Reshaping a minibinder against a KaiB domain-containing protein

The binder covers a largely hydrophobic surface of a KaiB domain-containing protein from Agreia, where an aromatic loop lies between a greasy patch and a polar, serine-bearing loop.

Target sequence: MTETSTPRSAELTLLVAGESSATRSARATLDTLIGDGLAEASHVRVIDILQQPDYALRYRVYFTPSLIVETSTATTTIVGDLHELDEVRSLLAAA

Starting binder, 90 residues: SNLRTVERTETRDGIEYTVRVTYDPDDLDNITVVLSRAAARAVLEADLAIYVELGAAGAVIVERDPDDPGRLSAYLFGTYRPARVEVEDQ

Modelled complex:
Amino acid sequence: MTETSTPRSAELTLLVAGESSATRSARATLDTLIGDGLAEASHVRVIDILQQPDYALRYRVYFTPSLIVETSTATTTIVGDLHELDEVRSLLAAA
Amino acid sequence: SNLRTVERTETRDGIEYTVRVTYDPDDLDNITVVLSRAAARAVLEADLAIYVELGAAGAVIVERDPDDPGRLSAYLFGTYRPARVEVEDQ
């Protein structure tokens, strides 16, 4: 359950390189987090590094999909299909 | 020849994932990609893709071969020039 008091929403950036089963799974996880109220859609973006390659260098990410979770206190990178949803939920709940 | 090497490394849960690209900027048909075993497993088993910028030469993609999921495919993005892909023994 997401509290609505003033810890700030995390910024979520999913870096992808085209389509894959891992990318589809990661996008489905993001949709679930938005539906559960753990992420705000306005703070979630998906960047295809084949279209915007500067983002791969900016975040120093060479494996996709990768989720960048930016909170007020930390930046964390989670690589893969995000099927381990509890890790992502824990980071977002602590925000 | 004028070979250049770009190496990228990520570490997750104590496991190191390495990709190394060796290329000749004057002969882009001669690109070799070497993956650590962990990186190859990430691509083949977890369907991750690897992206390595080569500056003005473009970028190399390594991914699971869509026509043969047990095989690695490496190529220069945009041109689909194939690159040789190898996996380290250890």
């Amino acid at each position: 359950m997401t509290e609505t008091s003033t810890p700030r929403s995390a910024e979520l950036t999913l870096l992808v390189a085209g389509e894959s089963s891992a990318t589809r799974s990661a996008r489905a996880t993001l949709d679930t987090l938005i539906g559960d109220g753990l992420a705000e859609a306005s703070h979630v973006r998906v960047i295809d590094i084949l279209q915007q390659p500067d983002y791969a260098l900016r975040y120093r990410v060479y494996f996709t999909p990768s989720l960048i979770v930016e909170t007020s206190t930390a930046t964390t990178t989670i690589v893969g299909d995000l099927h381990e949803l509890d890790e992502v939920r824990s980071l977002l709940a602590a925000a | 020849s004028n070979l250049r090497t770009v190496e990228r490394t990520e570490t997750r849960d104590g496991i190191e994932y390495t990709v190394r690209v060796t290329y000749d900027p004057d002969d882009l048909d001669n690109i070799t990609v070497v993956l650590s075993r962990a990186a190859a497993r990430a691509v083949l088993e977890a369907d991750l893709a690897i992206y390595v910028e080569l500056g003005a030469a473009g970028a190399v993609i390594v991914e699971r071969d869509p026509d043969d999921p047990g095989r690695l495919s490496a190529y220069l993005f945009g041109t689909y020039r194939p690159a040789r892909v190898e996996v380290e023994d250890q």

Binder Glu10, Tyr17, Ala39, Leu48 and Ile50 gather around target Phe63, while binder Ala49 and Tyr51 pair their backbones with target Thr64 and Tyr62. Binder Tyr51, Ile61 and Phe77 cover target Leu50, and binder Asp47 hydrogen-bonds to target Ser21. All structures and outcomes here are computed predictions about the interface, not measurements. Substitutions are always in the binder, and each mutant is built on the best design so far, the current lead.

1. Aspartate 47 to glutamate, leucine 48 to glycine, tyrosine 51 to isoleucine and phenylalanine 77 to alanine together score below the starting design. No reliable bound arrangement emerges, possibly because the binder gives up the rings that cover target Leu50.

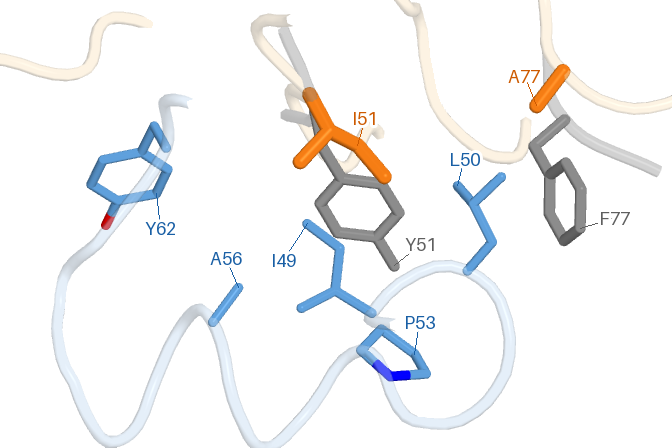
Tyrosine 51 to isoleucine and phenylalanine 77 to alanine near target Leu50 and Tyr62, with old side chains gray, new ones orange and target residues blue. Each close-up shows one of several predicted models, with close polar atoms joined by dashes; only those that persist from model to model count as bonds in the text.

2. With leucine 48 to lysine and isoleucine 50 to tyrosine, the mutant scores far below the start. Its placement is uncertain. Both original side chains rest against target Phe63, where added charge and bulk may fit poorly.

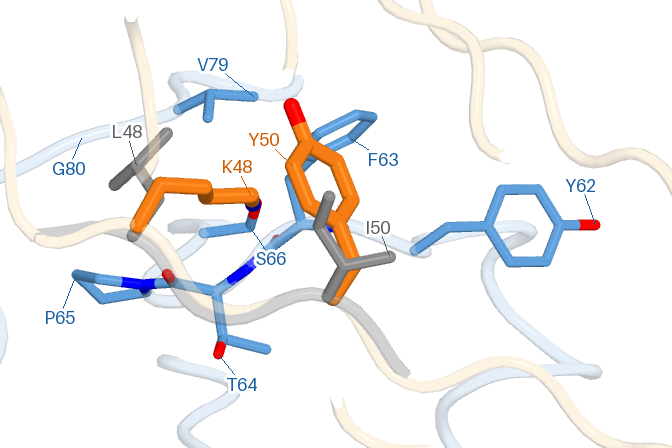
Leucine 48 to lysine and isoleucine 50 to tyrosine, overlaid on the earlier pose near target Phe63 and Thr64.

3. Changing glutamate 10 to methionine and isoleucine 50 to phenylalanine scores below the start. Both positions border target Phe63, so an extra ring could crowd it, although the model is too uncertain to show this.

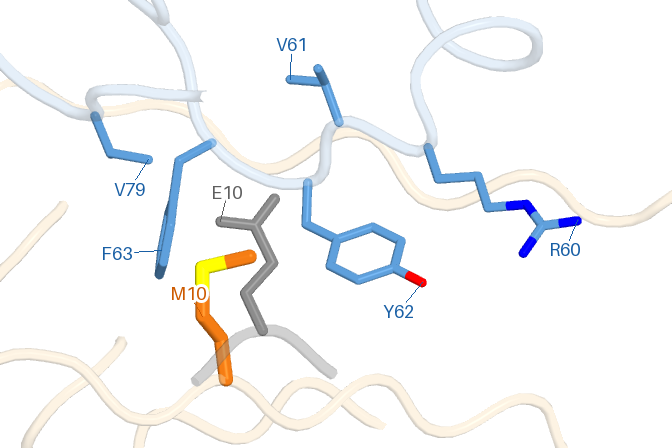
Glutamate 10 to methionine near target Val61, Phe63 and Val79.

4. Leucine 48 to glycine plus tyrosine 51 to isoleucine scores far below the start. No dependable complex is predicted. The pair removes a leucine lying against target Phe63, Thr64 and Gly80 and a ring spanning target Ile49, Leu50, Pro53 and Ala56; either loss could matter.

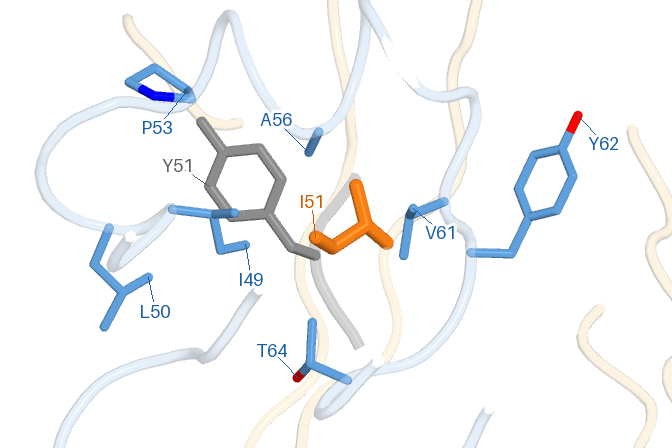
Tyrosine 51 to isoleucine among target Ile49, Leu50, Pro53 and Ala56.

5. Alanine 39 to threonine with tyrosine 51 to phenylalanine scores about level with the start and is not kept. The threonine still meets target Phe63, and the phenylalanine preserves the tyrosine's contacts, suggesting that the hydroxyl is dispensable.

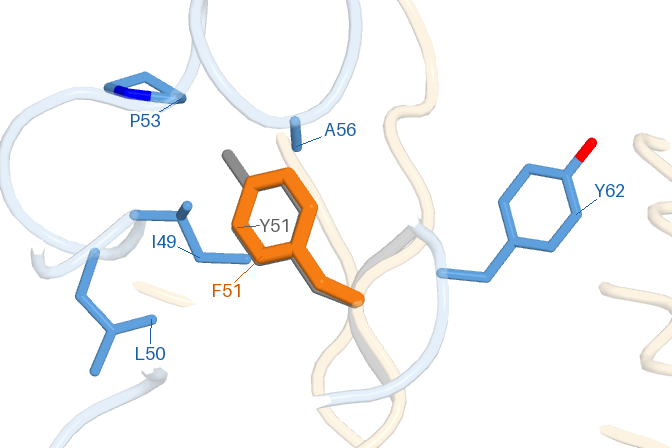
Tyrosine 51 to phenylalanine beside target Ile49, Leu50 and Pro53.

6. A mutant carrying glutamate 10 to tyrosine, aspartate 47 to isoleucine, alanine 49 to glutamine and phenylalanine 77 to leucine scores far below the start. It cannot be placed reliably. One possible cause is that isoleucine cannot reproduce the aspartate's hydrogen bonds to target Ser21.

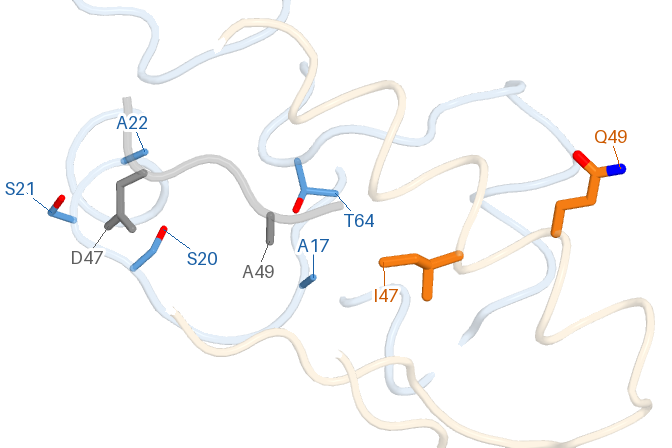
Aspartate 47 to isoleucine and alanine 49 to glutamine, overlaid on the earlier pose near target Ser21 and Thr64.

7. Glutamate 10 to methionine, arginine 12 to leucine, alanine 46 to glutamine and glutamate 53 to glycine leave the score essentially unchanged, so the start remains the current lead. The methionine reaches target Val61 as well as Phe63, and the leucine retains contact with target Val79. Binder Ala39 loses target Phe63, however, so gains and losses may cancel.

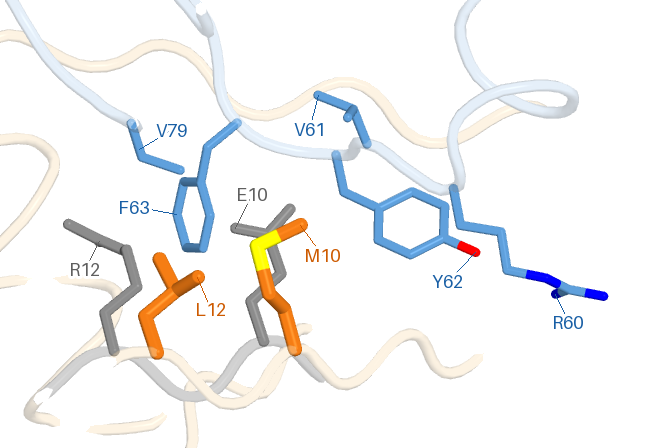
Glutamate 10 to methionine and arginine 12 to leucine near target Val61, Phe63 and Val79.

8. Glutamate 10 to aspartate and aspartate 47 to glycine put the mutant below the current lead. Its bound position is unresolved, but glycine has no side chain to offer target Ser21, and the shorter acid may cover target Phe63 less well.

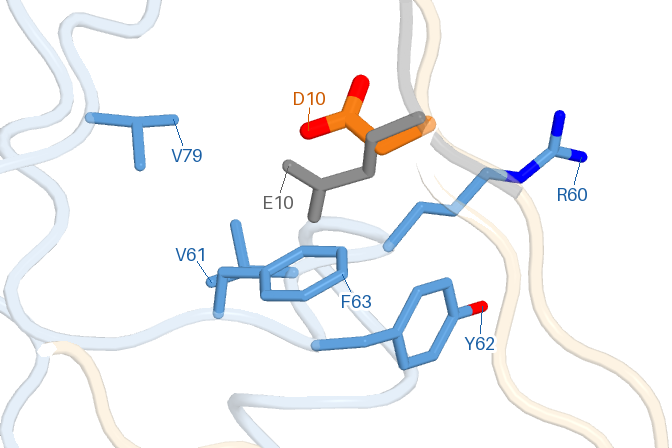
Glutamate 10 to aspartate beside target Phe63 and Val79.

9. Glutamate 10 to leucine with alanine 49 to histidine scores far above the current lead, and both are carried forward. Leucine replaces a charge beside target Phe63 and also reaches Val79, a natural match for these nonpolar neighbors. Histidine keeps the backbone pairing with target Thr64, lies against Ser20 and hydrogen-bonds to the backbone of Ala17. Either substitution, or both, may supply the gain.

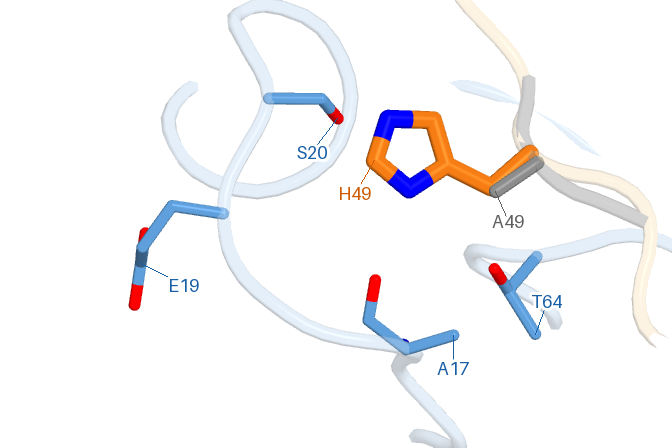
Alanine 49 to histidine near target Ala17, Ser20 and Thr64.

10. Asparagine 2 to proline, tyrosine 51 to phenylalanine, leucine 72 to proline and phenylalanine 77 to histidine score above the current lead, and all four are kept. Binder His77 still covers target Leu50 and adds a hydrogen bond to its backbone, which a phenyl ring cannot make. Binder Phe51 picks up target Pro53. Neither new proline makes steady contact with the target, though indirect effects are possible.

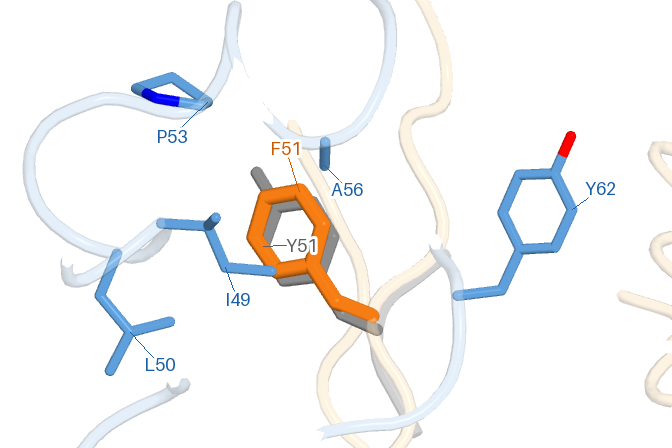
Tyrosine 51 to phenylalanine with target Leu50, Pro53 and Ala56.

11. Combining isoleucine 50 to phenylalanine with histidine 77 to isoleucine scores far below the current lead. The hydrogen bond to target Leu50 disappears. The new ring meets target Phe63, but binder Ala39 and Leu48 lose target Phe63 and Thr64 respectively, as though the added bulk displaces them.

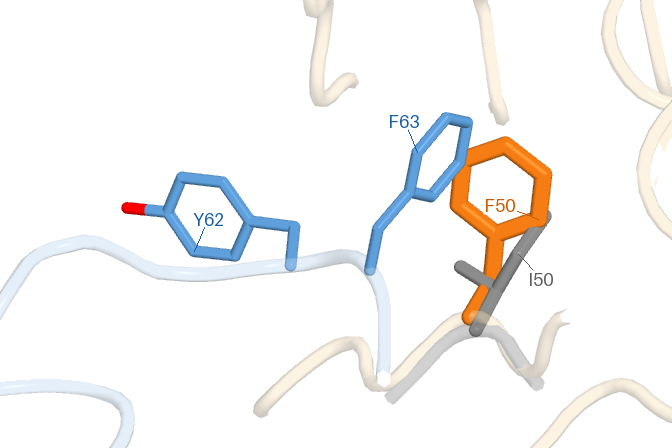
Isoleucine 50 to phenylalanine beside target Tyr62 and Phe63.

12. Arginine 12 to methionine, alanine 42 to aspartate, aspartate 47 to tyrosine and isoleucine 50 to valine score far below the current lead. The prediction settles on no trustworthy complex. Removing the carboxylate at target Ser21 and adding one near nonpolar target Phe63 are both plausible liabilities.

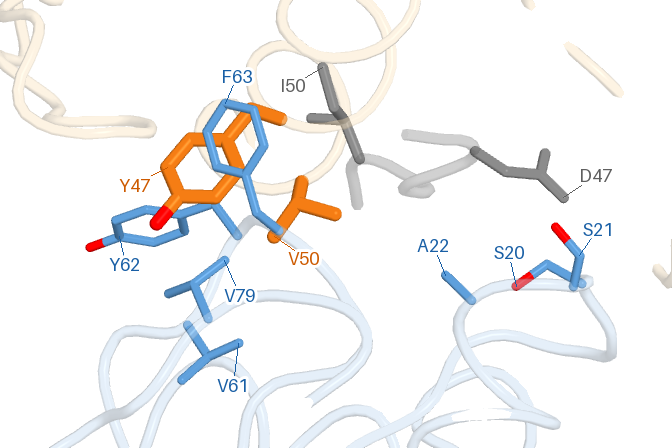
Aspartate 47 to tyrosine and isoleucine 50 to valine, overlaid on the earlier pose near target Ser21 and Phe63.

13. With histidine 49 to tyrosine and histidine 77 to valine, the score falls far below that of the current lead. The binder's placement becomes doubtful, perhaps because the histidines' hydrogen bonds to the target backbone at Ala17 and Leu50 help to locate it.

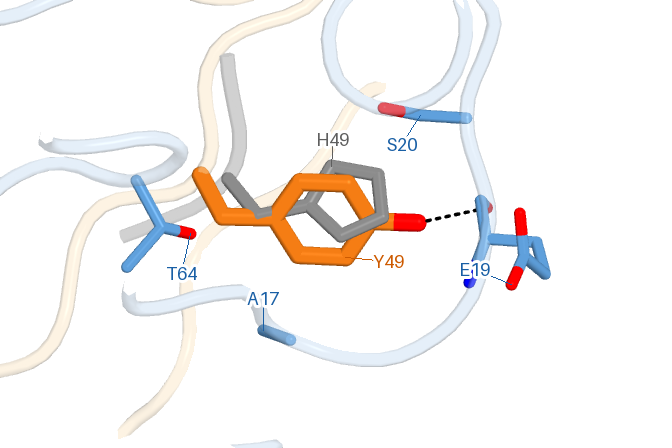
Histidine 49 to tyrosine near target Ala17, Glu19 and Ser20.

14. Glutamate 53 to proline plus isoleucine 61 to valine scores on a par with the current lead and is set aside. Proline removes a like charge near target Asp54 and touches target Leu57 and Tyr62, while the shorter valine only grazes target Leu50. These effects may be small or offsetting.

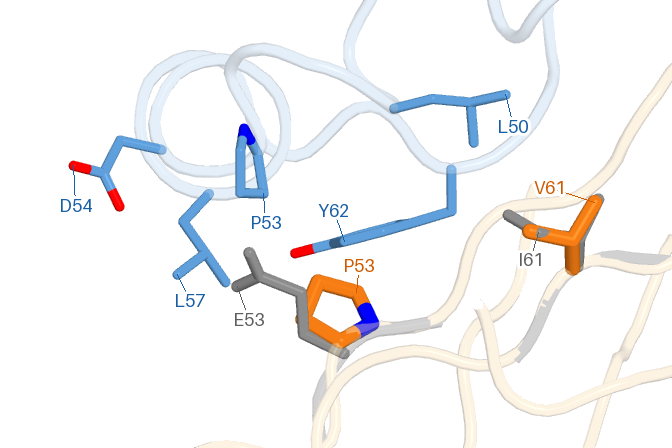
Glutamate 53 to proline and isoleucine 61 to valine near target Leu50, Asp54 and Leu57.

15. Alanine 46 to methionine, leucine 48 to phenylalanine, phenylalanine 51 to valine and isoleucine 61 to histidine score below the current lead. Binder Phe48 meets target Ala22 and Gly80 instead of Thr64. Valine keeps the backbone pairing but falls short of target Pro53 and Ala56, suggesting that a ring's reach matters here.

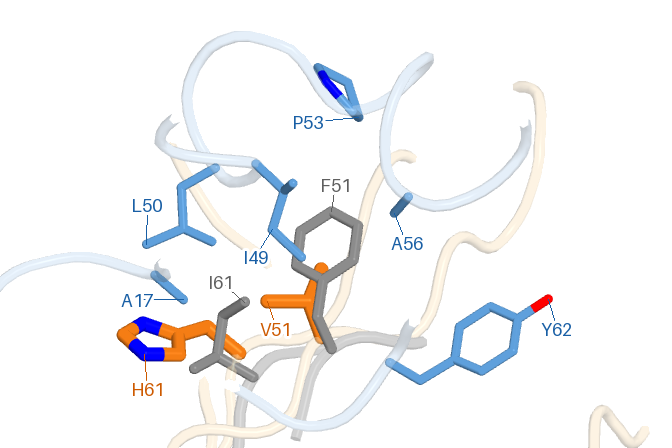
Phenylalanine 51 to valine and isoleucine 61 to histidine near target Leu50, Pro53 and Ala56.

16. Changing arginine 8 to methionine and phenylalanine 51 to isoleucine scores far below the current lead. Binder position 8 trades target Tyr62 for Val61, and the isoleucine gains target Ala17 but misses Leu50, Pro53 and Ala56. Binder Leu10 also loses target Val79, hinting at a wider shift.

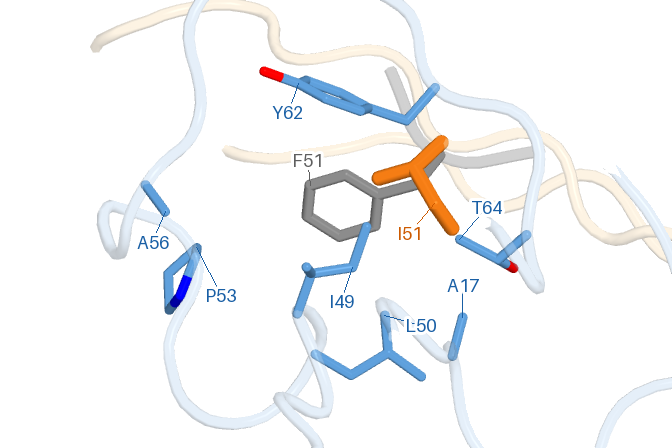
Phenylalanine 51 to isoleucine among target Ala17, Ile49 and Leu50.

17. Isoleucine 50 to phenylalanine with glutamate 53 to phenylalanine scores far below the current lead. The rings keep contact with target Phe63 and Leu57 respectively, but binder Ala39, Asp47 and Leu48 lose the same contacts as in mutant 11. That repetition points to the shared substitution at position 50, without isolating it.

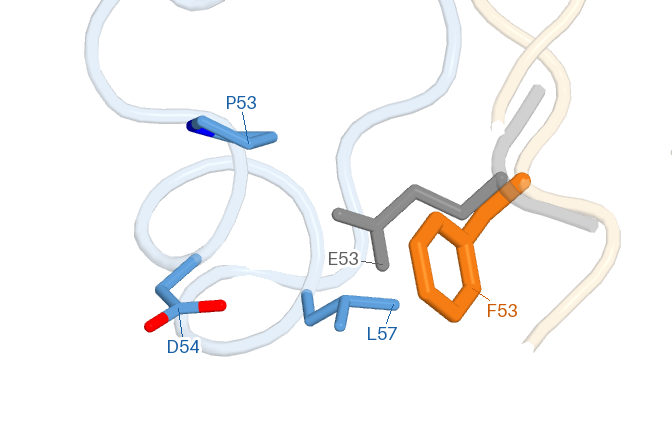
Glutamate 53 to phenylalanine near target Pro53, Asp54 and Leu57.

18. Arginine 12 to phenylalanine, aspartate 47 to leucine, leucine 48 to lysine and glutamate 53 to aspartate put the mutant far below the current lead. As with every earlier mutant lacking binder Asp47, no convincing pose appears, which is consistent with an anchoring role at target Ser21.

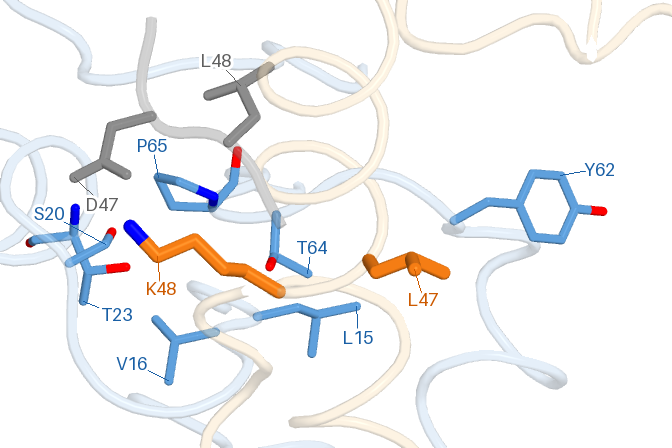
Aspartate 47 to leucine and leucine 48 to lysine, overlaid on the earlier pose near target Ser20 and Thr64.

19. Histidine 49 to lysine and isoleucine 61 to valine score above the current lead, and both are adopted. The long, flexible lysine hydrogen-bonds to the target backbone at Glu19 as well as Ala17, and the pairing with target Thr64 survives. Valine again just brushes target Leu50, so lysine is the likelier contributor.

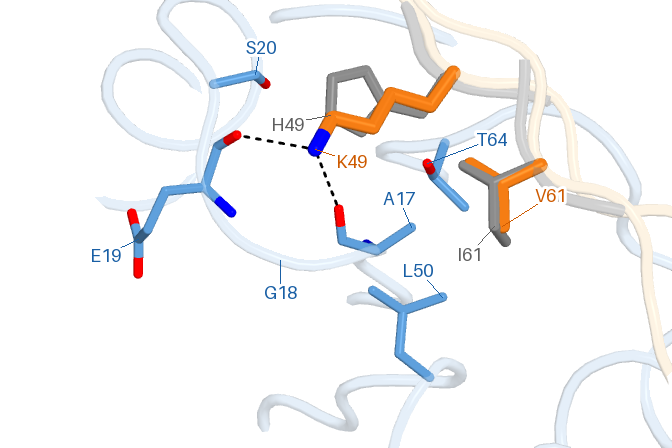
Histidine 49 to lysine and isoleucine 61 to valine near target Ala17, Glu19 and Leu50.

Mutant 19 is the best design overall, scoring far above the start with a confidently predicted interface. It carries the new binder residues Pro2, Leu10, Lys49, Phe51, Val61, Pro72 and His77.

Final sequence: SPLRTVERTLTRDGIEYTVRVTYDPDDLDNITVVLSRAAARAVLEADLKIFVELGAAGAVVVERDPDDPGRPSAYLHGTYRPARVEVEDQ

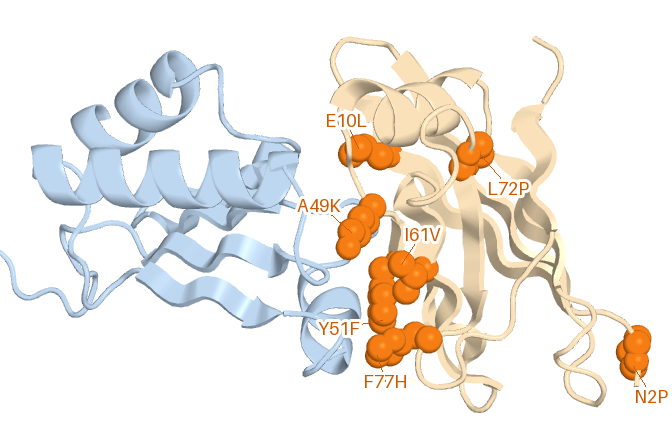
The final complex, with the target pale blue, the binder pale orange and side chains that differ from the start as orange spheres.

The predictions favor a binder that pairs its backbone at positions 49 and 51 with target Thr64 and Tyr62, and surrounds target Phe63 with nonpolar surface from binder Leu10, Tyr17, Ala39 and Ile50. An aromatic ring at binder position 51 suits the patch formed by target Ile49, Leu50, Pro53 and Ala56. Around this core, they favor polar side chains that reach the target's backbone: binder Asp47 for target Ser21, binder Lys49 for target Ala17 and Glu19, and binder His77 for target Leu50.

They disfavor binders that replace Asp47 or Leu48, put a ring at position 50, or use an aliphatic residue at 51 or 77. Because every mutant combines substitutions, these preferences are inferred from recurring patterns.